# Recognizing the loops and helices of a DUF4160 protein

Covering a charged side chain strips it of water, and a binder must repay that cost while also fitting the nonpolar groups nearby. The DUF4160 domain-containing protein from Cytophagales posed this problem to an antibody Fv, at a site where acidic, basic and aliphatic residues lay side by side. All structures and binding effects described here were computed, and none was measured.

Target sequence: MFSSFDGIRIYIYPRDHNPPHFHVYYAEYEALIDIRTLEIIAGNLPGKQAKRVQKWAILLQDELLNEFIRLQQP

Starting Fv: VH: EVQLVESGGGLVQPGRSLRLSCAASGFTFSNSTMHWVRQAPGKGLEWVSGINSFGLPLGYADSVKGRFTISRDNAKNSLYLQMNSLRAEDTALYYCAKTLSTDIGPTLVLDVWGQGTMVTVSS VL: DIQMTQSPSSVSASVGDRVTITCRATQGIYNYLAWYQQKPGKAPKLLIYAASSLQSGVPSRFSGSGSGTDFTLTISSLQPEDFATYYCQQDLSIPITFGGGTKVEIK

Computed backbone of the complex, before any changes:
Amino acid sequence: MFSSFDGIRIYIYPRDHNPPHFHVYYAEYEALIDIRTLEIIAGNLPGKQAKRVQKWAILLQDELLNEFIRLQQP
Amino acid sequence: EVQLVESGGGLVQPGRSLRLSCAASGFTFSNSTMHWVRQAPGKGLEWVSGINSFGLPLGYADSVKGRFTISRDNAKNSLYLQMNSLRAEDTALYYCAKTLSTDIGPTLVLDVWGQGTMVTVSS
Amino acid sequence: DIQMTQSPSSVSASVGDRVTITCRATQGIYNYLAWYQQKPGKAPKLLIYAASSLQSGVPSRFSGSGSGTDFTLTISSLQPEDFATYYCQQDLSIPITFGGGTKVEIK
């Protein structure tokens, strides 16, 4: 787990597909978010939680990208 | 047909402000990440800023931070660049560009460009 | 920030020549590289993305190769319409950055 806040859980997995992304879990919802554009690329989130994740992620894009890259290495 | 049409360029004195617009058509603008890229006369390409479909700015080139603001109006299919405290080195052709999206997701590659709008900052 | 260095800055060539343009990143960017063509008075046109994937409508004489830090655009048999300036661009991270350009001129 990369981070957790407000019932939202953020995961970055090893050996994951490109483009660089992170997984978001909130209650029954699951979404994949592109690290570079912060667009939702799969799944969905309620609007409030999507905005909360956007506000959080823009502050941490470099950290998210570096962790994604690190986890794709053996 | 995807089209991007920039407007709002002109001749302005240093220290003044200018607002550029980009009208988009032929694609779902509200789902697309958009960018401004500039090119000084006879020079190369410089990324200025980008903005995602949520209206979140993705950042600014160091040369324009604190002076330029990117924004969008999805209801009007329009992208904007507010340029304050203009300097001579901001003189350039300003392009609006659309991000390429592939089957596996978005990129930061620019697949459609407008014709540009010229901004000249001179005394 | 990731800086992109293109070489050569210009090349003089004849129709039919094989032209090779190189681009180097200051750090590994995997295959997150695009190539653009720009003719005078026109907007850039996307040629190649993901280092080697040809954009729709681009002639097959254009090809891209490389990964990591070193990348190449090749024009296998130069045509009159290929005289232009070519730019590379990394798309791994923001700010996106372009190479300085390579002008391909008539010999």

Binder residues carry H: for the heavy chain or L: for the light chain, numbered sequentially along each; target residues have no prefix. Each round tested swaps on the current lead, the best design so far, and they were discarded unless the variant replaced it.

## The heavy-chain loops and light-chain tyrosines

Round 1 combined H:p.Leu56Ile, H:p.Leu100Gly and H:p.Ile104Phe. In CDR-H2, H:Leu56 lay against the helical residues Gln54 and Ile58; in CDR-H3, H:Ile104 met Pro19, while H:Leu100 had no steady target partner. The modelled interaction stayed about as strong. H:Phe104 added His17, and H:Thr107 gained hydrogen bonds to Asp34 and Arg36, but H:Pro106 lost its contacts. Gains and losses may have cancelled.

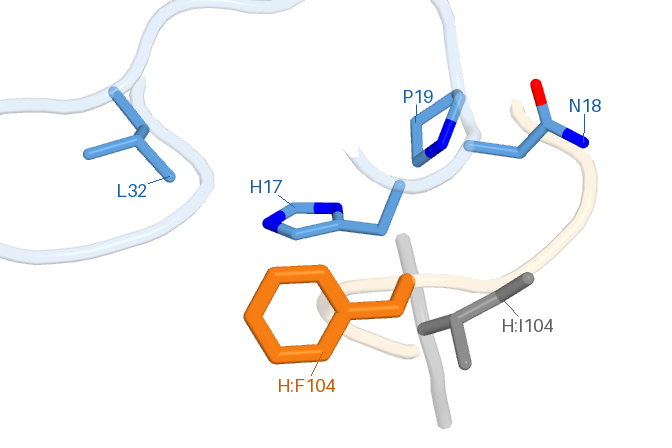
H:p.Ile104Phe near His17, Asn18 and Pro19, with the old side chain gray, the new one orange and target residues blue. Here and below, any dashes link polar atoms that lie close in one sampled model; the text follows the consensus of the predictions, so the two can differ.

Round 2 brought H:p.Ser53Leu, H:p.Leu58Val and L:p.Tyr32Gln. H:Ser53 hydrogen-bonded to Glu39 through backbone and side chain, H:Leu58 rested on Thr37, and L:Tyr32 of CDR-L1 bonded to Asn18 while covering Pro20 and Arg36. The variant was a far poorer predicted binder. It could not be placed reliably, so the loss of a hydroxyl beside Glu39 and a ring beside Pro20 offered only possible explanations.

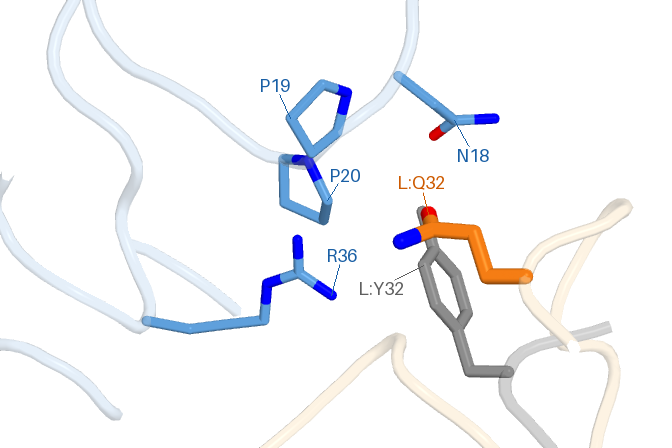
L:p.Tyr32Gln with target Asn18, Pro19, Pro20 and Arg36.

Round 3 tested H:p.Pro106Arg, H:p.Leu108Glu and L:p.Tyr30Trp. H:Pro106 touched Asp34 and Ile41 and made a backbone hydrogen bond to Arg36; H:Leu108 lay against Arg36, and L:Tyr30 against Ile69. The set was predicted to destabilize the complex severely. No trustworthy arrangement emerged. Although the new charges nominally complemented Asp34 and Arg36, they may have lacked the geometry to pair.

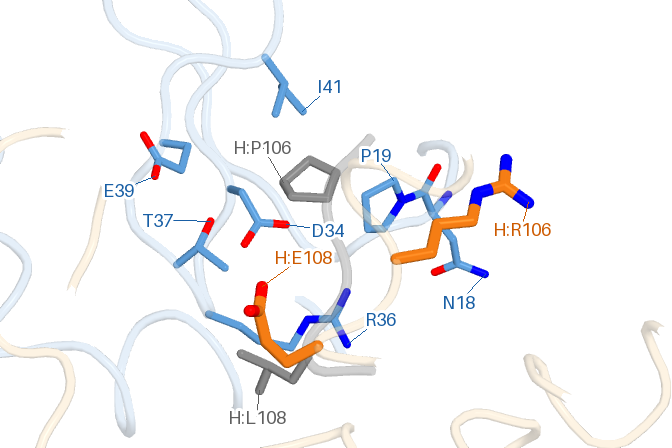
H:p.Pro106Arg and H:p.Leu108Glu laid onto the earlier design's pose, near Asp34, Arg36 and Ile41.

Round 4 made one swap, H:p.Asn52Leu. This CDR-H2 asparagine hydrogen-bonded to Gln54 and the Thr37 backbone, and leaned on Glu39. The modelled interaction got much weaker, and the binding geometry became uncertain. Leucine is similar in size but its side chain cannot hydrogen-bond, which suggested that the amide helped anchor the loop.

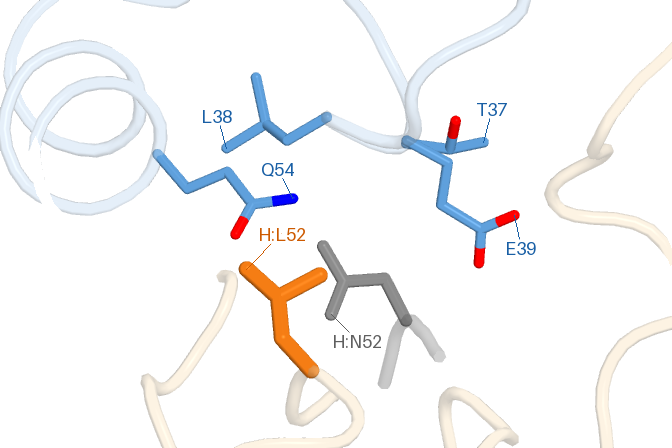
H:p.Asn52Leu among target Thr37, Leu38, Glu39 and Gln54.

Round 5 joined H:p.Phe54Asp, H:p.Leu56Ile and L:p.Tyr30Leu. H:Phe54 covered Ile40 and Gln54, H:Leu56 met Gln54 and Ile58, and L:Tyr30 met Ile69. The result was expected to be a weaker binder. H:Asp54 sat near the like-charged Glu39, H:Ile56 lost Ile58, and L:Leu30 left Ile69. Repulsion and reduced packing probably both contributed.

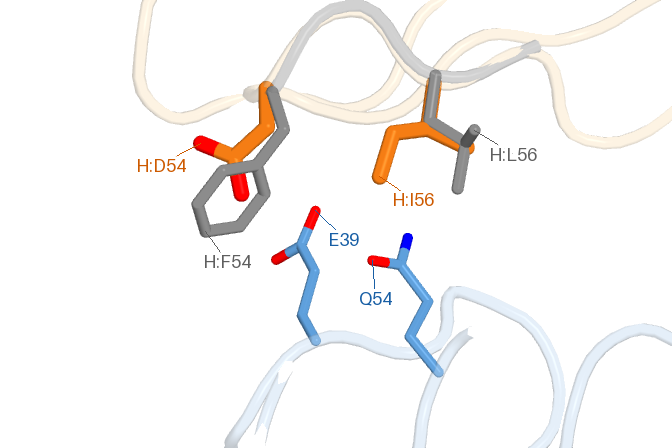
H:p.Phe54Asp and H:p.Leu56Ile near Glu39 and Gln54, with the old binder laid onto the new pose.

## Around Arg36, Thr37 and the His17 loop

Round 6 introduced H:p.Thr107Ser at a CDR-H3 position that only grazed Arg36 and Thr37. The variant was superior by the score and became the current lead. Serine grazed the same residues, and L:Tyr32 stopped resting on Arg36. The contacts did not explain why removing a methyl group helped.

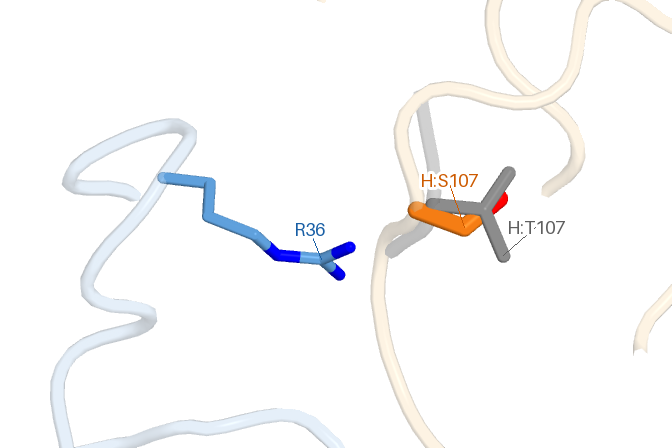
H:p.Thr107Ser beside target Arg36.

Round 7 comprised H:p.Asn31Asp, H:p.Phe54Tyr and H:p.Leu58Tyr. H:Asn31 of CDR-H1 brushed Glu39, H:Phe54 covered Ile40 and Gln54, and H:Leu58 met Thr37. A poorer predicted binder resulted. H:Tyr58 kept Thr37, but H:Asp31 had no lasting partner and H:Tyr54 only skimmed the surface, perhaps because its added hydroxyl fitted badly there.

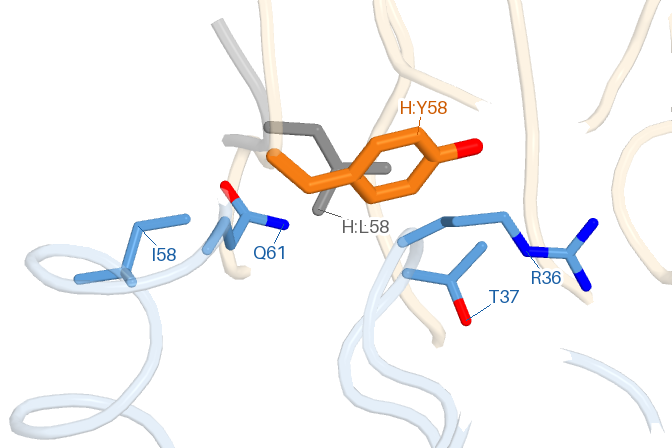
H:p.Leu58Tyr with target Arg36, Thr37, Ile58 and Gln61.

Round 8 applied H:p.Asp103Pro, H:p.Ile104Tyr and L:p.Ile96Met. Of the old residues, only H:Ile104 reached the target, lightly, at Asn18 and Pro19. The modelled interaction got stronger, and all three swaps were carried forward. H:Tyr104 settled against His17, H:Pro103 brushed Pro19 and Ile41, and H:Ser107 now hydrogen-bonded to Asp34 and Arg36; L:Met96 stayed out of steady contact. Ring packing and a stiffer loop may have outweighed the loss of H:Pro106 packing and of the salt bridge from L:Asp91 to Arg36.

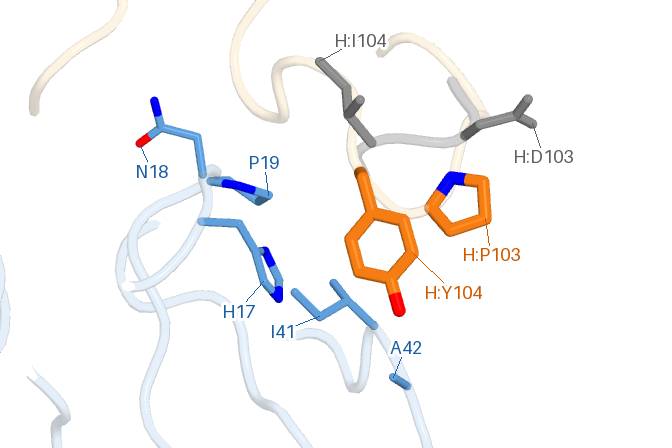
H:p.Ile104Tyr and H:p.Asp103Pro near His17, Pro19, Ile41 and Ala42.

Round 9 examined H:p.Leu100Thr, where leucine made no sustained target contact. Predicted binding was essentially unchanged, and the current lead stood. Threonine found no partner either, consistent with a tolerant position outside the interface.

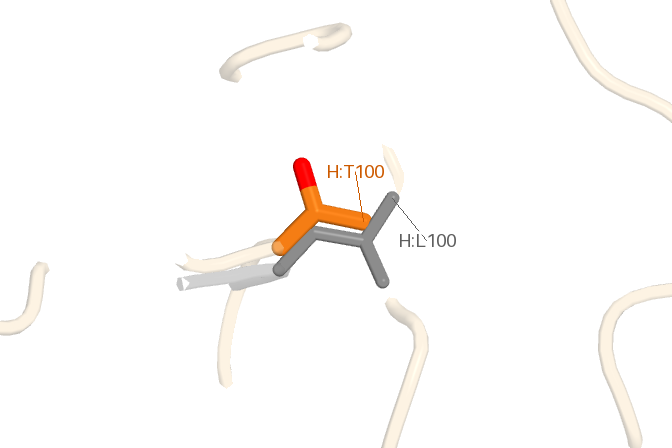
H:p.Leu100Thr, with no target residue near enough to draw.

## The Ile40–Gln54 surface and the CDR-L1 flank

Round 10 grouped H:p.Phe54Asn, H:p.Leu56His and L:p.Tyr32Ile. H:Phe54 now lay across Ile40, Ala50 and Gln54, and H:Leu56 against Gln54 and Ile58; L:Tyr32 bonded to Asn18 and covered it and Pro20. This design was far inferior by the score. No dependable complex was obtained, possibly because packing was removed on both flanks at once.

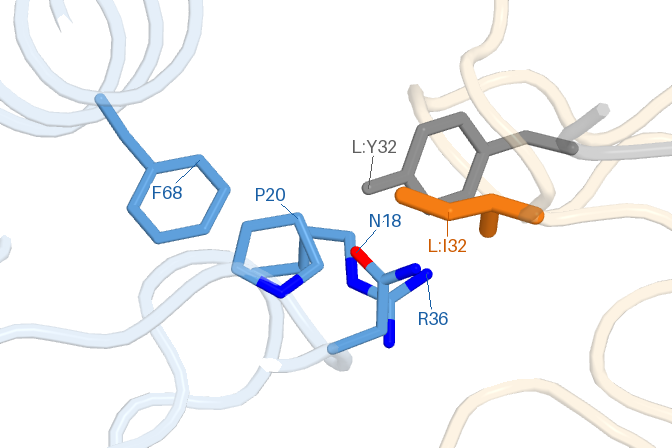
L:p.Tyr32Ile with target Asn18, Pro20, Arg36 and Phe68.

Round 11 used H:p.Phe54Ser, H:p.Leu56Tyr and L:p.Asn31Thr. The two heavy-chain residues together covered Ile40, Ala50, Gln54 and Ile58, whereas L:Asn31 had no regular partner. The swaps were predicted to destabilize the complex. H:Tyr56 preserved the helix contacts, but H:Ser54 merely grazed Gln54, making the missing phenyl ring a likely contributor.

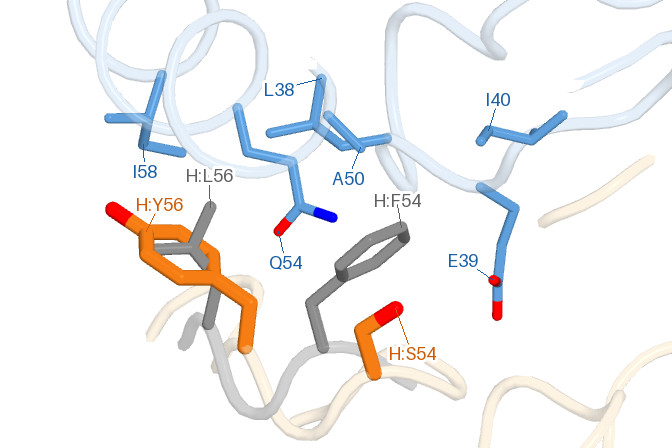
H:p.Leu56Tyr and H:p.Phe54Ser near Ile40, Ala50, Gln54 and Ile58.

Round 12 set H:p.Phe54Ser alongside L:p.Tyr30Thr and L:p.Tyr32Ala. The old rings touched, respectively, the Ile40 patch, Ile69, and Asn18 with Pro20. The modelled interaction got weaker. H:Ser54 hydrogen-bonded to Gln54 and L:Leu92 picked up Ile69, but both new light-chain residues lost steady contact. The polar bond apparently could not repay so much lost aromatic surface.

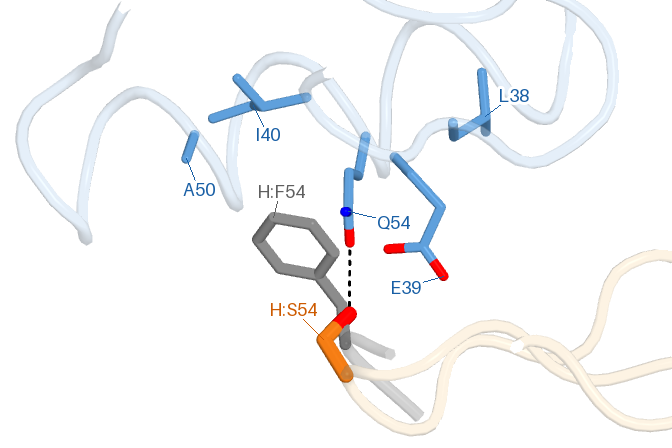
H:p.Phe54Ser beside target Ile40, Ala50 and Gln54.

Round 13 isolated H:p.Phe54Asn, replacing the ring that spanned Ile40, Ala50 and Gln54. The variant was expected to be a weaker binder. Asparagine kept only a glancing contact with Gln54, supporting a need for nonpolar bulk here. The larger decline in round 10 therefore seemed to involve its other swaps too.

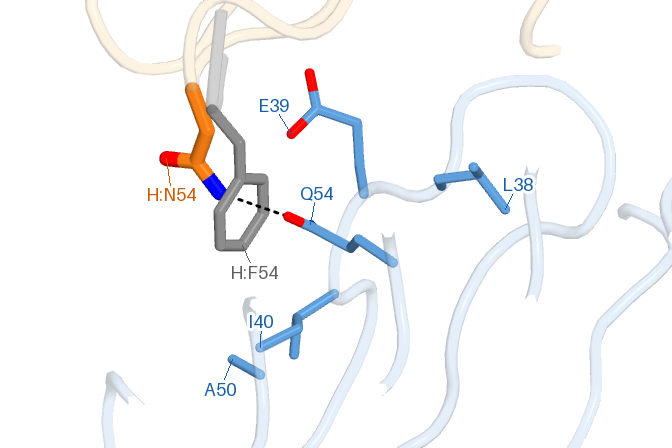
H:p.Phe54Asn with target Leu38, Glu39, Ile40, Ala50 and Gln54.

## CDR-H3 between Pro19 and Ile41

Round 14 combined H:p.Gly105Tyr, H:p.Ser107His and L:p.Ser93Ala. H:Gly105 skimmed Pro19, H:Ser107 rested on it while bonding to Asp34 and Arg36, and L:Ser93 of CDR-L3 brushed Arg36 and Leu65. The outcome was a much poorer predicted binder. H:His107 made neither hydrogen bond, H:Tyr105 gained nothing, and H:Tyr104 left His17. Larger side chains may have displaced the loop.

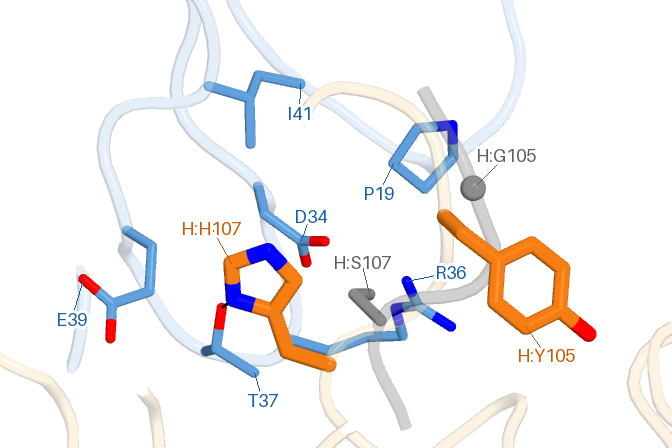
H:p.Ser107His and H:p.Gly105Tyr near Pro19, Asp34 and Arg36.

Round 15 tried H:p.Leu56Glu, H:p.Ser107Ala and H:p.Leu108Ile. H:Leu56 met Gln54 and Ile58, H:Ser107 bridged Asp34 and Arg36, and H:Leu108 leaned on Arg36. Together the swaps were predicted to destabilize the complex greatly. H:Ile108 kept Arg36 and added Thr37, but H:Glu56 lost Gln54, H:Ala107 lacked the hydrogen bonds, and H:Tyr104 again left His17. Small size alone seemed insufficient at H:107, although placing glutamate against the nonpolar Ile58 could also have been costly.

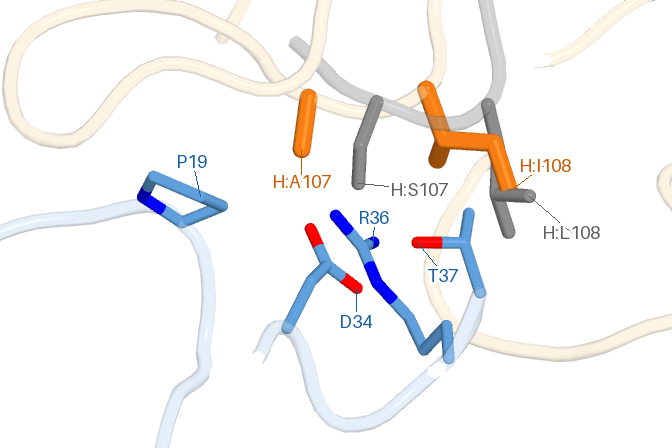
H:p.Ser107Ala and H:p.Leu108Ile with Pro19, Asp34, Arg36 and Thr37.

Round 16 involved H:p.Asn31Pro, H:p.Leu56Val and H:p.Gly105Leu. H:Asn31 and H:Gly105 lightly touched Glu39 and Pro19, respectively, while H:Leu56 spanned Gln54 and Ile58. By the score, the variant was inferior. The shorter H:Val56 reached only Ile58, the other replacements added no packing, and L:Leu92 lost a backbone hydrogen bond to Arg36. That bond also vanished in round 14, so glycine may have permitted a loop shape that suited both chains.

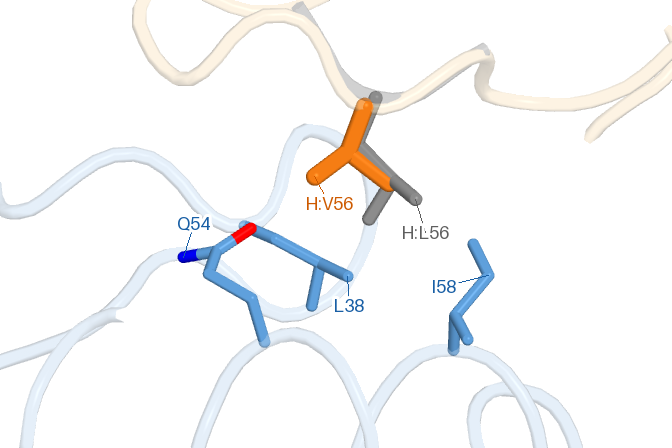
H:p.Leu56Val beside target Leu38, Gln54 and Ile58.

Round 17 brought together H:p.Leu100Thr, H:p.Ser101Val and L:p.Ser93Thr. Neither heavy-chain residue had a steady target partner, and L:Ser93 only brushed Arg36 and Leu65. The design was expected to be a stronger binder and became the current lead. H:Val101 packed against Glu39 and Ile41, and H:Pro103 reached Ala42, although H:Thr33 left Thr37 and H:Leu56 left Gln54. Since H:p.Leu100Thr alone had been neutral, valine's new packing was a plausible cause, but its effect was not separated from that of L:Thr93, which grazed Leu65.

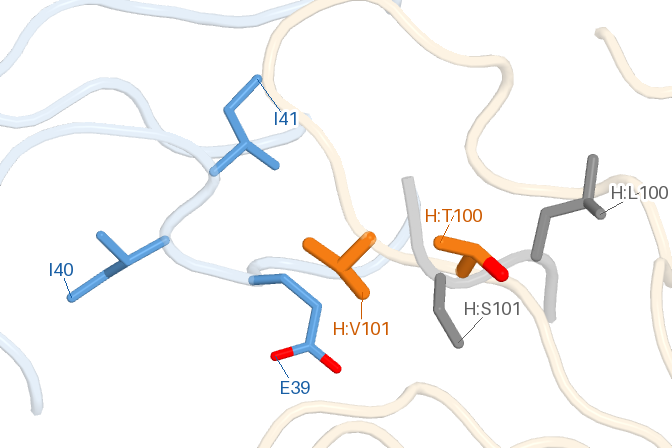
H:p.Ser101Val and H:p.Leu100Thr with target Glu39, Ile40 and Ile41.

## The interface as a whole

The round 17 design was the best overall, a far better predicted binder than the start, with a confidently modelled interface. It carried H:p.Leu100Thr, H:p.Ser101Val, H:p.Asp103Pro, H:p.Ile104Tyr, H:p.Thr107Ser, L:p.Ser93Thr and L:p.Ile96Met.

Final Fv: VH: EVQLVESGGGLVQPGRSLRLSCAASGFTFSNSTMHWVRQAPGKGLEWVSGINSFGLPLGYADSVKGRFTISRDNAKNSLYLQMNSLRAEDTALYYCAKTTVTPYGPSLVLDVWGQGTMVTVSS VL: DIQMTQSPSSVSASVGDRVTITCRATQGIYNYLAWYQQKPGKAPKLLIYAASSLQSGVPSRFSGSGSGTDFTLTISSLQPEDFATYYCQQDLTIPMTFGGGTKVEIK

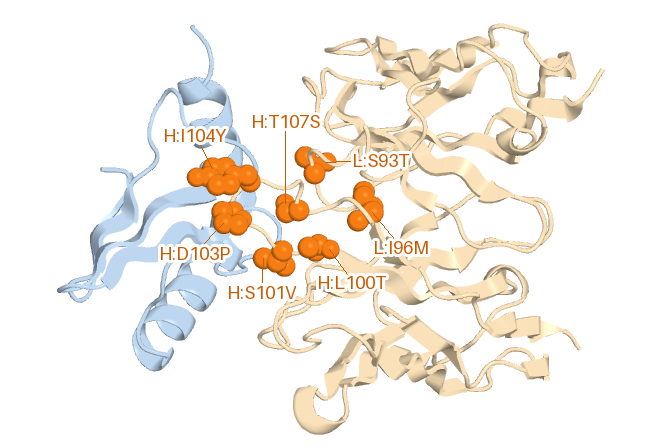
The whole final complex, with the target pale blue, the binder pale orange and side chains that differ from the start as orange spheres.

The predictions favored small, neutral hydrogen-bonding groups at the target's charged centre: H:Thr33 and H:Ser53 for Glu39, H:Asn52 for the Thr37 backbone, and H:Ser107 for Asp34 and Arg36. The backbones of L:Asp91 and L:Leu92 also held Arg36, and a salt bridge to it appeared dispensable.

Around that centre they favored rings, with H:Phe54 on Ile40 and Gln54, H:Tyr104 on His17, L:Tyr32 on Asn18 and Pro20, and L:Tyr30 on Ile69. Aliphatic residues filled in, notably H:Val101 by Ile41, H:Pro103 by Ala42, and H:Leu58 and H:Leu108 by Thr37. Single swaps supported the choices at H:52, H:54 and H:107; the rest depended on contacts and grouped swaps.

The predictions disfavored leucine at H:52 and small polar residues at H:54. With less certainty about individual causes, they also argued against acids near Glu39 or Ile58, shrinking the CDR-L1 tyrosines, enlarging H:Gly105, and removing the hydroxyl at H:107.